Substitutions in a minibinder against a Deinococcus DinB-like protein

The target is a DinB-like domain-containing protein from Deinococcus.

Target sequence: MTDPRQPLMTQPLSTQSLIVQLLDAEFTAFEAALHACPDALFGRVPRVGHRVAWHALHVMDWTRATIQPGLTGPDPAHTFGYLGFEDTDWARAAHGPTLAEETDAPALIRAAVSDVFNAARRDLKNAPAGRFDPDATFQMFHKRRDVTGSVTYHLRHTAYHRGQIALVTKELQ

Starting minibinder: DDFFFDSFDPDDLNELFERFQYKMQDFFRRQKRRRRRNGGGGELTPEDVQEFREIFQDYVMDLDEMFGIV

Here is the predicted structure of the unmutated complex.
Amino acid sequence: MTDPRQPLMTQPLSTQSLIVQLLDAEFTAFEAALHACPDALFGRVPRVGHRVAWHALHVMDWTRATIQPGLTGPDPAHTFGYLGFEDTDWARAAHGPTLAEETDAPALIRAAVSDVFNAARRDLKNAPAGRFDPDATFQMFHKRRDVTGSVTYHLRHTAYHRGQIALVTKELQ
Amino acid sequence: DDFFFDSFDPDDLNELFERFQYKMQDFFRRQKRRRRRNGGGGELTPEDVQEFREIFQDYVMDLDEMFGIV
């Protein structure tokens, strides 16, 4: 029995609330990593791997693909420039202009990322609670995937690329 | 400084990803089992919330250490 006077931190959270909380924190940390990279280095190609600008757009596009109003799967009317699987049939079918290019000014790229993260925060919070049931699925391009599985994968994915941004920034300084 | 990136081992990264994936799949499998037994929604106990946070926090800590950020 839940006592209405019990502090919020000692009550069970919904899966939705927990995911919202963790992704909000991770999106904030990712944005901080983008701002910590000097503009002069943002578009520079490291010895190994992709430039910071690429990582920013890659996470932005996977955020757009994974998180949208209703958590119903990527909008087939949208295209994605930076998914990272462009040699596959499913990625080529979704490939096209996105919200920024990796050669754009760093401020424009950071703003595009921030706008996408803010939309994702709203979409996660406003999605029907049933989308976070363990059995809920949506169509993710060529494959039907668990909603909670996809969103938590993207939490891991965002943290991974935040680490990559820190590494590239450190290499180039 | 450049050697910092050269110490990065892809097999260690894959192992870290697999550990995270296993723990998250197991977590949600247990939620599916609990839901079938009880007919409840997606609510988590305080223990569930703690476990979920720890799985991700451990992953992030290990990732940051692997990348030399902390």
């Amino acid at each position: 029995m839940t006592d209405p006077r019990q502090p919020l931190m000692t009550q069970p959270l919904s899966t939705q609330s927990l995911i919202v909380q963790l992704l909000d924190a991770e999106f904030t940390a990712f944005e901080a990593a983008l701002h910590a990279c000097p503009d002069a280095l943002f578009g520079r190609v490291p010895r190994v791997g992709h430039r910071v600008a690429w990582h920013a757009l890659h996470v932005m596009d996977w955020t757009r693909a994974t998180i949208q109003p209703g958590l119903t799967g990527p909008d087939p009317a949208h295209t994605f420039g930076y998914l990272g699987f462009e040699d596959t049939d499913w990625a080529r079918a979704a490939h096209g202009p996105t919200l920024a290019e990796e050669t754009d000014a760093p401020a424009l790229i950071r703003a595009a990322v921030s706008d996408v993260f803010n939309a994702a925060r709203r979409d996660l919070k406003n999605a029907p609670a049933g989308r976070f049931d363990p059995d809920a699925t949506f169509q993710m391009f060529h494959k039907r995937r668990d909603v909670t599985g996809s969103v938590t994968y993207h939490l891991r994915h965002t943290a991974y690329h935040r680490g990559q941004i820190a590494l590239v920034t450190k290499e180039l300084q | 400084d450049d050697f910092f990136f050269d110490s990065f081992d892809p097999d260690d990264l894959n192992e870290l990803f697999e550990r995270f994936q296993y723990k998250m799949q197991d977590f949600f499998r247990r939620q599916k089992r609990r839901r079938r037994r009880n007919g409840g929604g997606g609510e988590l106990t305080p223990e569930d919330v703690q476990e979920f946070r720890e799985i991700f926090q451990d992953y992030v800590m290990d990732l940051d250490e692997m990348f030399g950020i902390v």

All structures and binding effects described here are computed, not measured.

The first step, L44R, is predicted to disfavor binding. The binder's Leu44 lies in a loop, making a backbone hydrogen bond with target Leu13 and packing against target Ser14 and Leu18. With arginine, the binder cannot be placed reliably, perhaps because a long, charged side chain suits this partly nonpolar patch poorly.

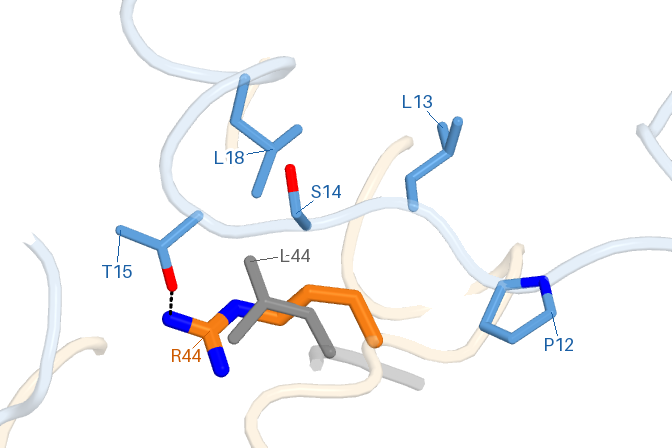
L44R near target Leu13, Ser14 and Leu18, with the old side chain gray, the new one orange and target residues blue. Throughout, dashed lines are the polar contacts of just the one model drawn; the text goes by what most predictions agree on, which may be fewer bonds.

For F17Y, the predicted outcome is a loss of affinity. Phe17, in the binder's first helix, rests against target Arg156 and Tyr160. Tyrosine adds only a hydroxyl, yet leaves the binding geometry uncertain. There may be little room to extend the ring. The starting design remains the running best.

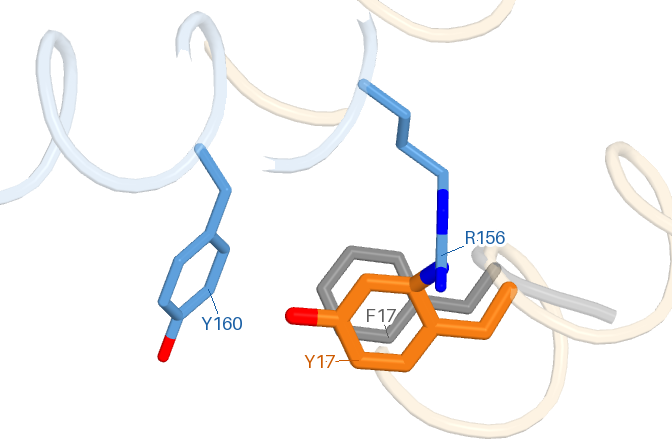
F17Y beside target Arg156 and Tyr160.

With F5L and F28Y together, predicted binding holds steady versus the running best. Binder loop position 5 has no lasting target contact before or after. In the first helix, Tyr28 keeps the packing of Phe28 against target Thr148 and Thr152 and adds a hydrogen bond to Thr152, which the binder's Phe20 now also touches. These additions bring no net benefit, and neither substitution is kept.

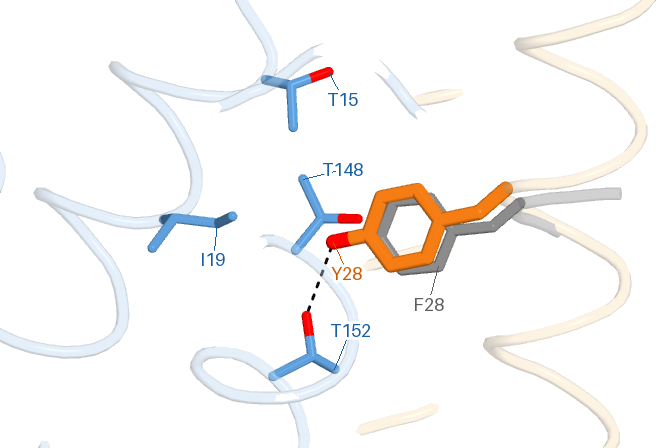
F28Y with target Thr148 and Thr152.

Combining R53L and F56A gives a binder predicted to be looser than the running best. In the binder's second helix, Arg53 packs on target Leu18 and hydrogen-bonds to target Gln21, while Phe56 covers target Leu155 and Ala159. The variant has no dependable pose. Leucine cannot make that hydrogen bond and alanine gives up most of the nonpolar surface, so either could be responsible.

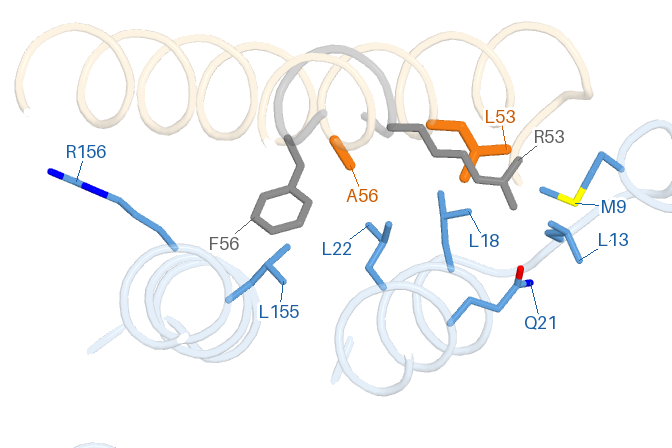
R53L and F56A near target Leu18, Gln21 and Leu155.

Set against the running best, the F17D variant has superior predicted binding. The binder's Asp17 gives up the ring's contact with target Tyr160 but still packs on target Arg156, now forming a salt bridge with it. Charge pairing seems to serve this site better than either aromatic ring. Elsewhere, binder Phe8 gains contacts with target Val48 and Tyr160, and the hydrogen bond from binder Tyr59 moves from the backbone of Arg156 to its side chain. F17D is carried forward.

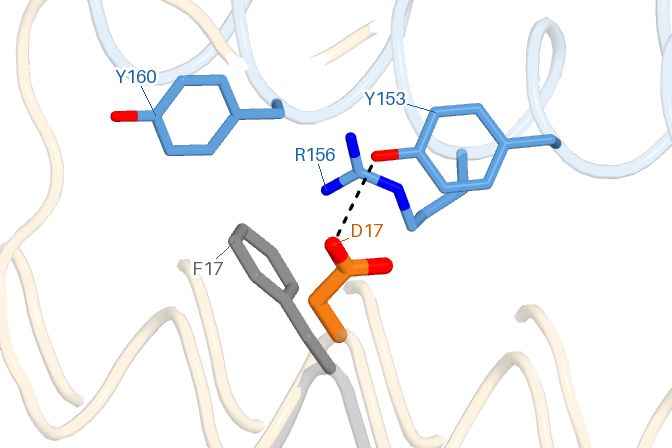
F17D with target Tyr153, Arg156 and Tyr160.

Taken on its own, F28L appears to disfavor binding in the prediction. The binder's Phe28 packs on target Thr148 and Thr152, whereas leucine only grazes target Thr148 and Gly149. Binder Leu44 also loses touch with target Thr15. A broad ring probably spans this surface better than a smaller, branched side chain.

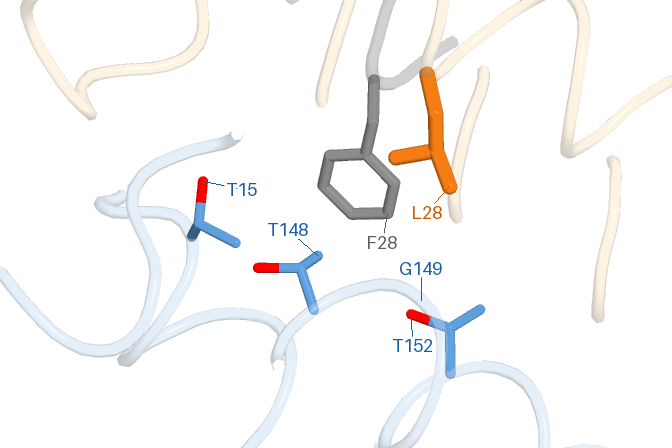
F28L near target Thr148, Gly149 and Thr152.

For F3M with R53F, the predicted outcome is a large loss of affinity. Phe3, in the binder's N-terminal loop, nestles among target Trp62, Trp90, Met140 and Arg145, while binder Arg53 contacts target Leu18 and Gln21. No convincing complex emerges for the variant. It loses both a ring among aromatic neighbors and a hydrogen-bond donor, and the two effects cannot be separated.

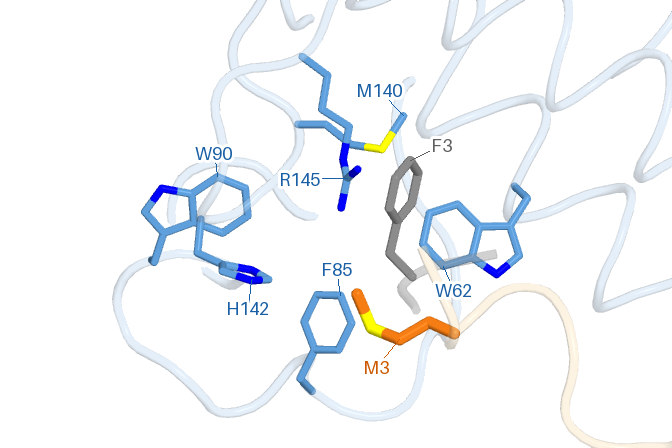
F3M among target Trp62, Trp90, Met140 and Arg145.

With M24Y and F52M, predicted binding deteriorates sharply versus the running best. The binder's Met24, in the first helix, touches target Thr152, and its Phe52, in the second, packs on target Leu18, Leu22 and Thr152. The variant's placement is uncertain. Tyrosine might crowd the shared site, or methionine might fill the leucine patch less well than a rigid ring.

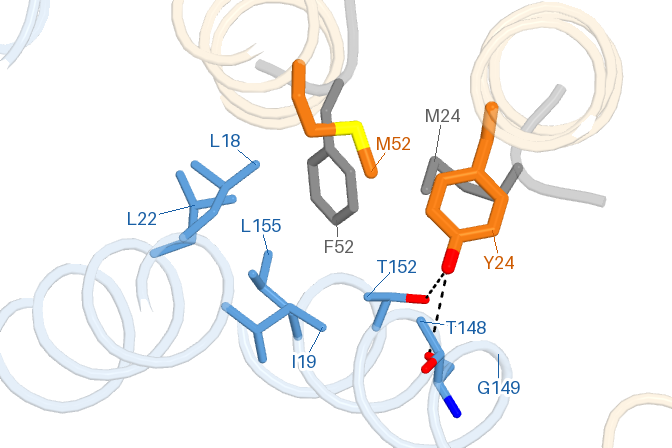
M24Y and F52M near target Leu18, Leu22 and Thr152.

The pair F4Y and D6V gives a binder expected to be much looser than the running best. In the binder's N-terminal loop, Phe4 packs on target Trp62, Tyr153 and His157, with a backbone hydrogen bond to His157, and Asp6 hydrogen-bonds to target His161. The variant yields no trustworthy pose. Burying a hydroxyl could be costly, as could losing the aspartate's hydrogen bond.

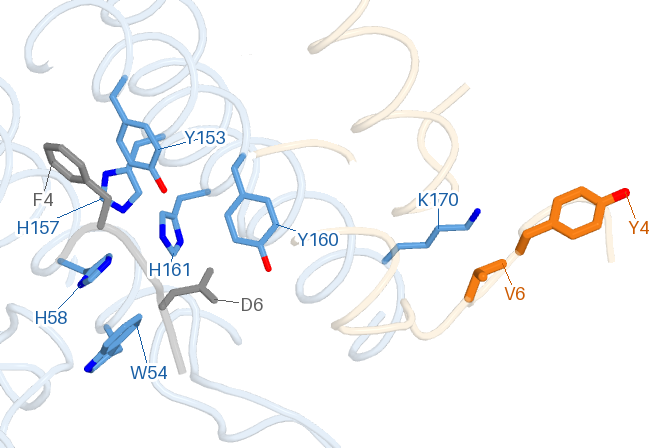
F4Y and D6V laid onto the earlier design's pose, near target Tyr153, His157 and His161.

Compared with the running best, the G68W variant has far inferior predicted binding. Gly68, in the binder's C-terminal loop, makes a backbone hydrogen bond to target Lys170. With tryptophan, the binder's position becomes unclear. Glycine can adopt backbone angles that other residues resist, so tryptophan may distort the loop or simply be too large.

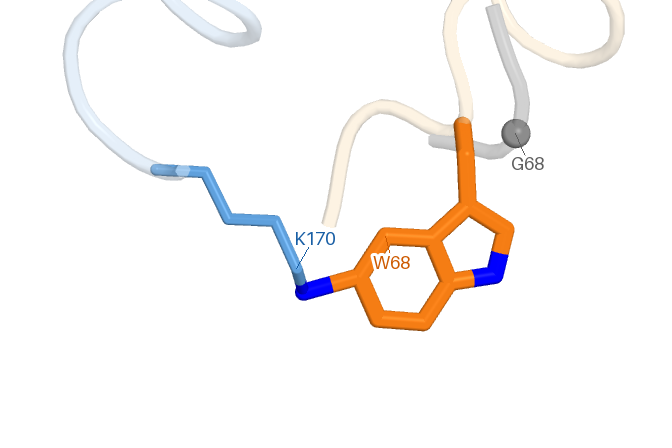
G68W beside target Lys170.

By itself, L44V is predicted to disfavor binding strongly. The binder's Leu44 holds its backbone hydrogen bond to target Leu13 and packs on target Ser14, Thr15 and Leu18. Valine, like arginine earlier, leaves no reliable pose. Since valine is also nonpolar, leucine's reach and shape probably matter as well as its hydrophobicity.

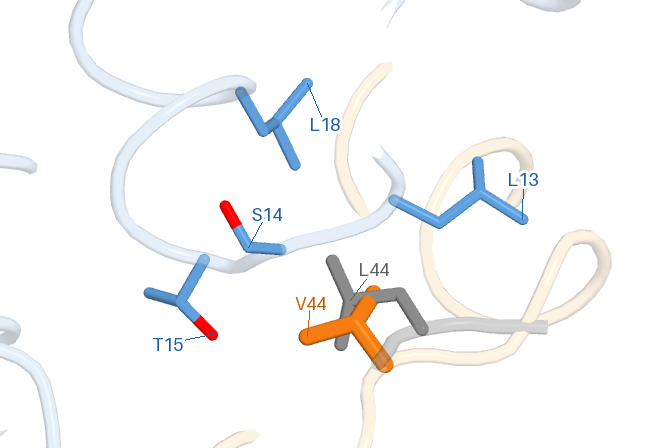
L44V near target Leu13, Ser14, Thr15 and Leu18.

For F20L with L63M, the predicted outcome is a loss of affinity. Binder position 20, in the first helix, packs on target Arg156 either way, while position 63, in the second, trades target Tyr160 for Ala159. The whole binder shifts, gaining contacts with target Gly163, Gln164 and Leu167. However, its Asp1 loses a salt bridge with target Arg145, and its Phe3 leaves target Trp62 and Met140. Neither substitution can be singled out, and the F17D design remains the running best.

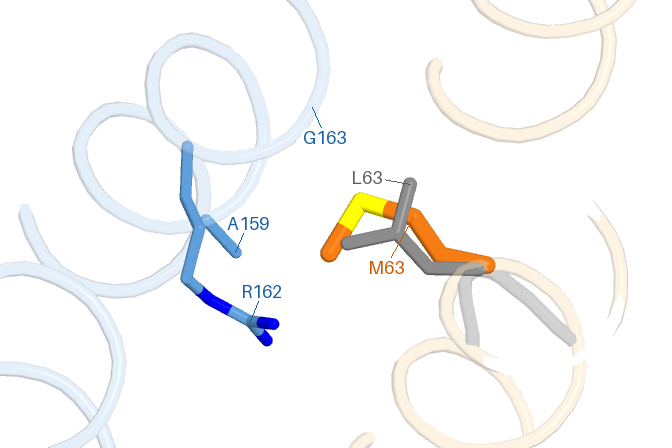
L63M with the old binder laid onto the new pose, near target Ala159, Arg162 and Gly163.

With F5Y and E43I, predicted binding improves over the running best. Both lie in binder loops. Phe5 packs on target Phe85, but Tyr5 has no persistent contact. Glu43 only brushes target Pro12 and Leu13, whereas Ile43 packs on target Ser14. The pose moves, bringing binder Phe3 and Phe4 to target Gly149 and binder Phe8 to target Trp62. The same Asp1 and Phe3 contacts vanish as in the previous step, so their loss alone does not decide the outcome. Isoleucine's packing may help, but neither substitution is isolated. Both are carried forward.

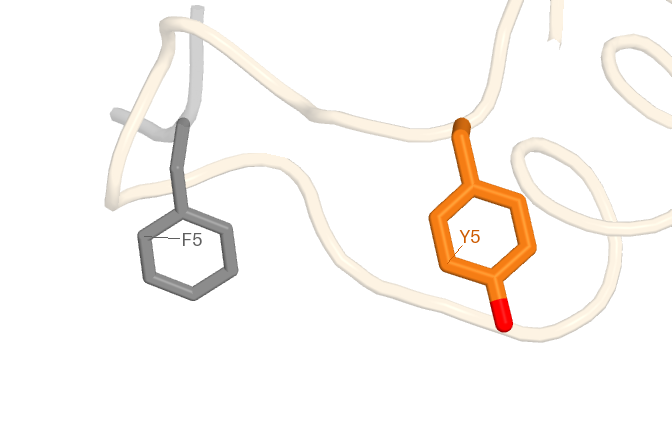
F5Y with the old binder laid onto the new pose, and no target residue close enough to be drawn.

Combining F4Y and F52W gives a binder predicted to be far looser than the running best. The binder's Phe4 now packs on target Gly149 and Tyr153, and its Phe52 on target Leu18, Leu22 and Thr152. The variant cannot be positioned with confidence. Both side chains grow and gain a polar group, which snug sites may not tolerate, though either change could account for the result.

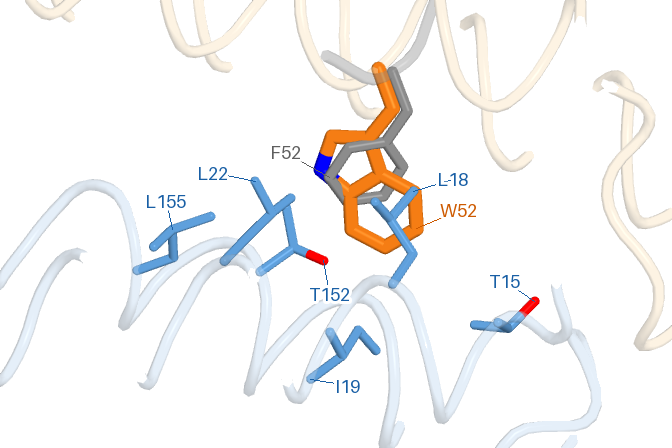
F52W near target Leu18, Leu22 and Thr152.

Set against the running best, the F20Y variant has superior predicted binding. The binder's Phe20 packs on target Thr152 and Arg156, yet Tyr20 only skims Arg156, so local contacts do not explain the gain. It may come from a shift in pose that brings binder Met24, Phe28 and Leu44 against target Arg156, Thr15 and Ser14, respectively. That shift also costs the contacts with target Gly149 and a hydrogen bond from binder Asp9 to target His161. F20Y is carried forward.

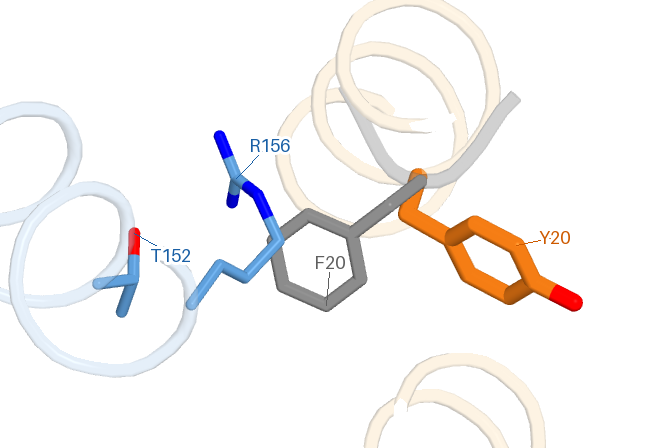
F20Y beside target Thr152 and Arg156.

Taken alone, F28Q is predicted to disfavor binding. The binder's Phe28 packs on target Thr15 and Thr152, while glutamine reaches only target Thr148. Binder Met24, Leu44 and Gln50 also lose contacts, and gains at binder Phe3 and Gln21 do not compensate. With tyrosine tolerated earlier and leucine disfavored, this suggests that position 28 needs an aromatic ring.

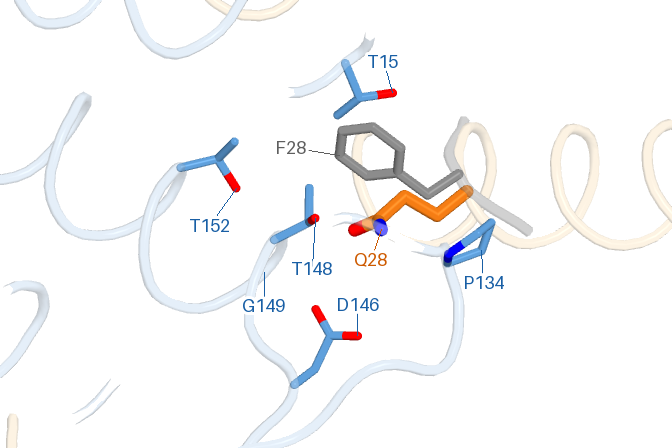
F28Q near target Thr15, Thr148 and Thr152.

The best design overall carries F5Y, F17D, F20Y and E43I. It has a confidently modelled interface and far better predicted binding than the start.

Final minibinder: DDFFYDSFDPDDLNELDERYQYKMQDFFRRQKRRRRRNGGGGILTPEDVQEFREIFQDYVMDLDEMFGIV

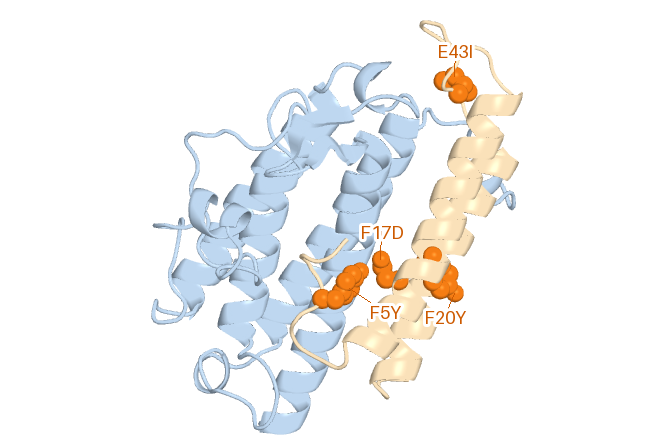
The final complex, with the target pale blue, the binder pale orange and side chains that differ from the start shown as orange spheres.

The predictions favor a largely nonpolar interface with well-placed polar partners. At binder position 17, they favor aspartate, paired with target Arg156, over an aromatic ring. Position 28 suits a ring against target Thr15 and Thr152, and position 44 suits leucine against target Ser14 and Leu18. Tyrosine is preferred at 20, apparently through the overall pose. Tyr5 and Ile43 are supported only as a pair, and in the final model they pack on target Tyr160 and on target Pro12, Leu13 and Ser14, respectively.

Evidence from paired substitutions, which is less certain, favors keeping binder Phe3 and Phe4 against target Trp62, Phe52 on target Leu18 and Leu22, Phe56 on target Leu155 and Ala159, Leu63 on target Tyr160, and Arg53 as a donor to target Gln21. The predictions argue against arginine or valine at binder position 44, tyrosine at 17, leucine or glutamine at 28, and tryptophan in place of Gly68.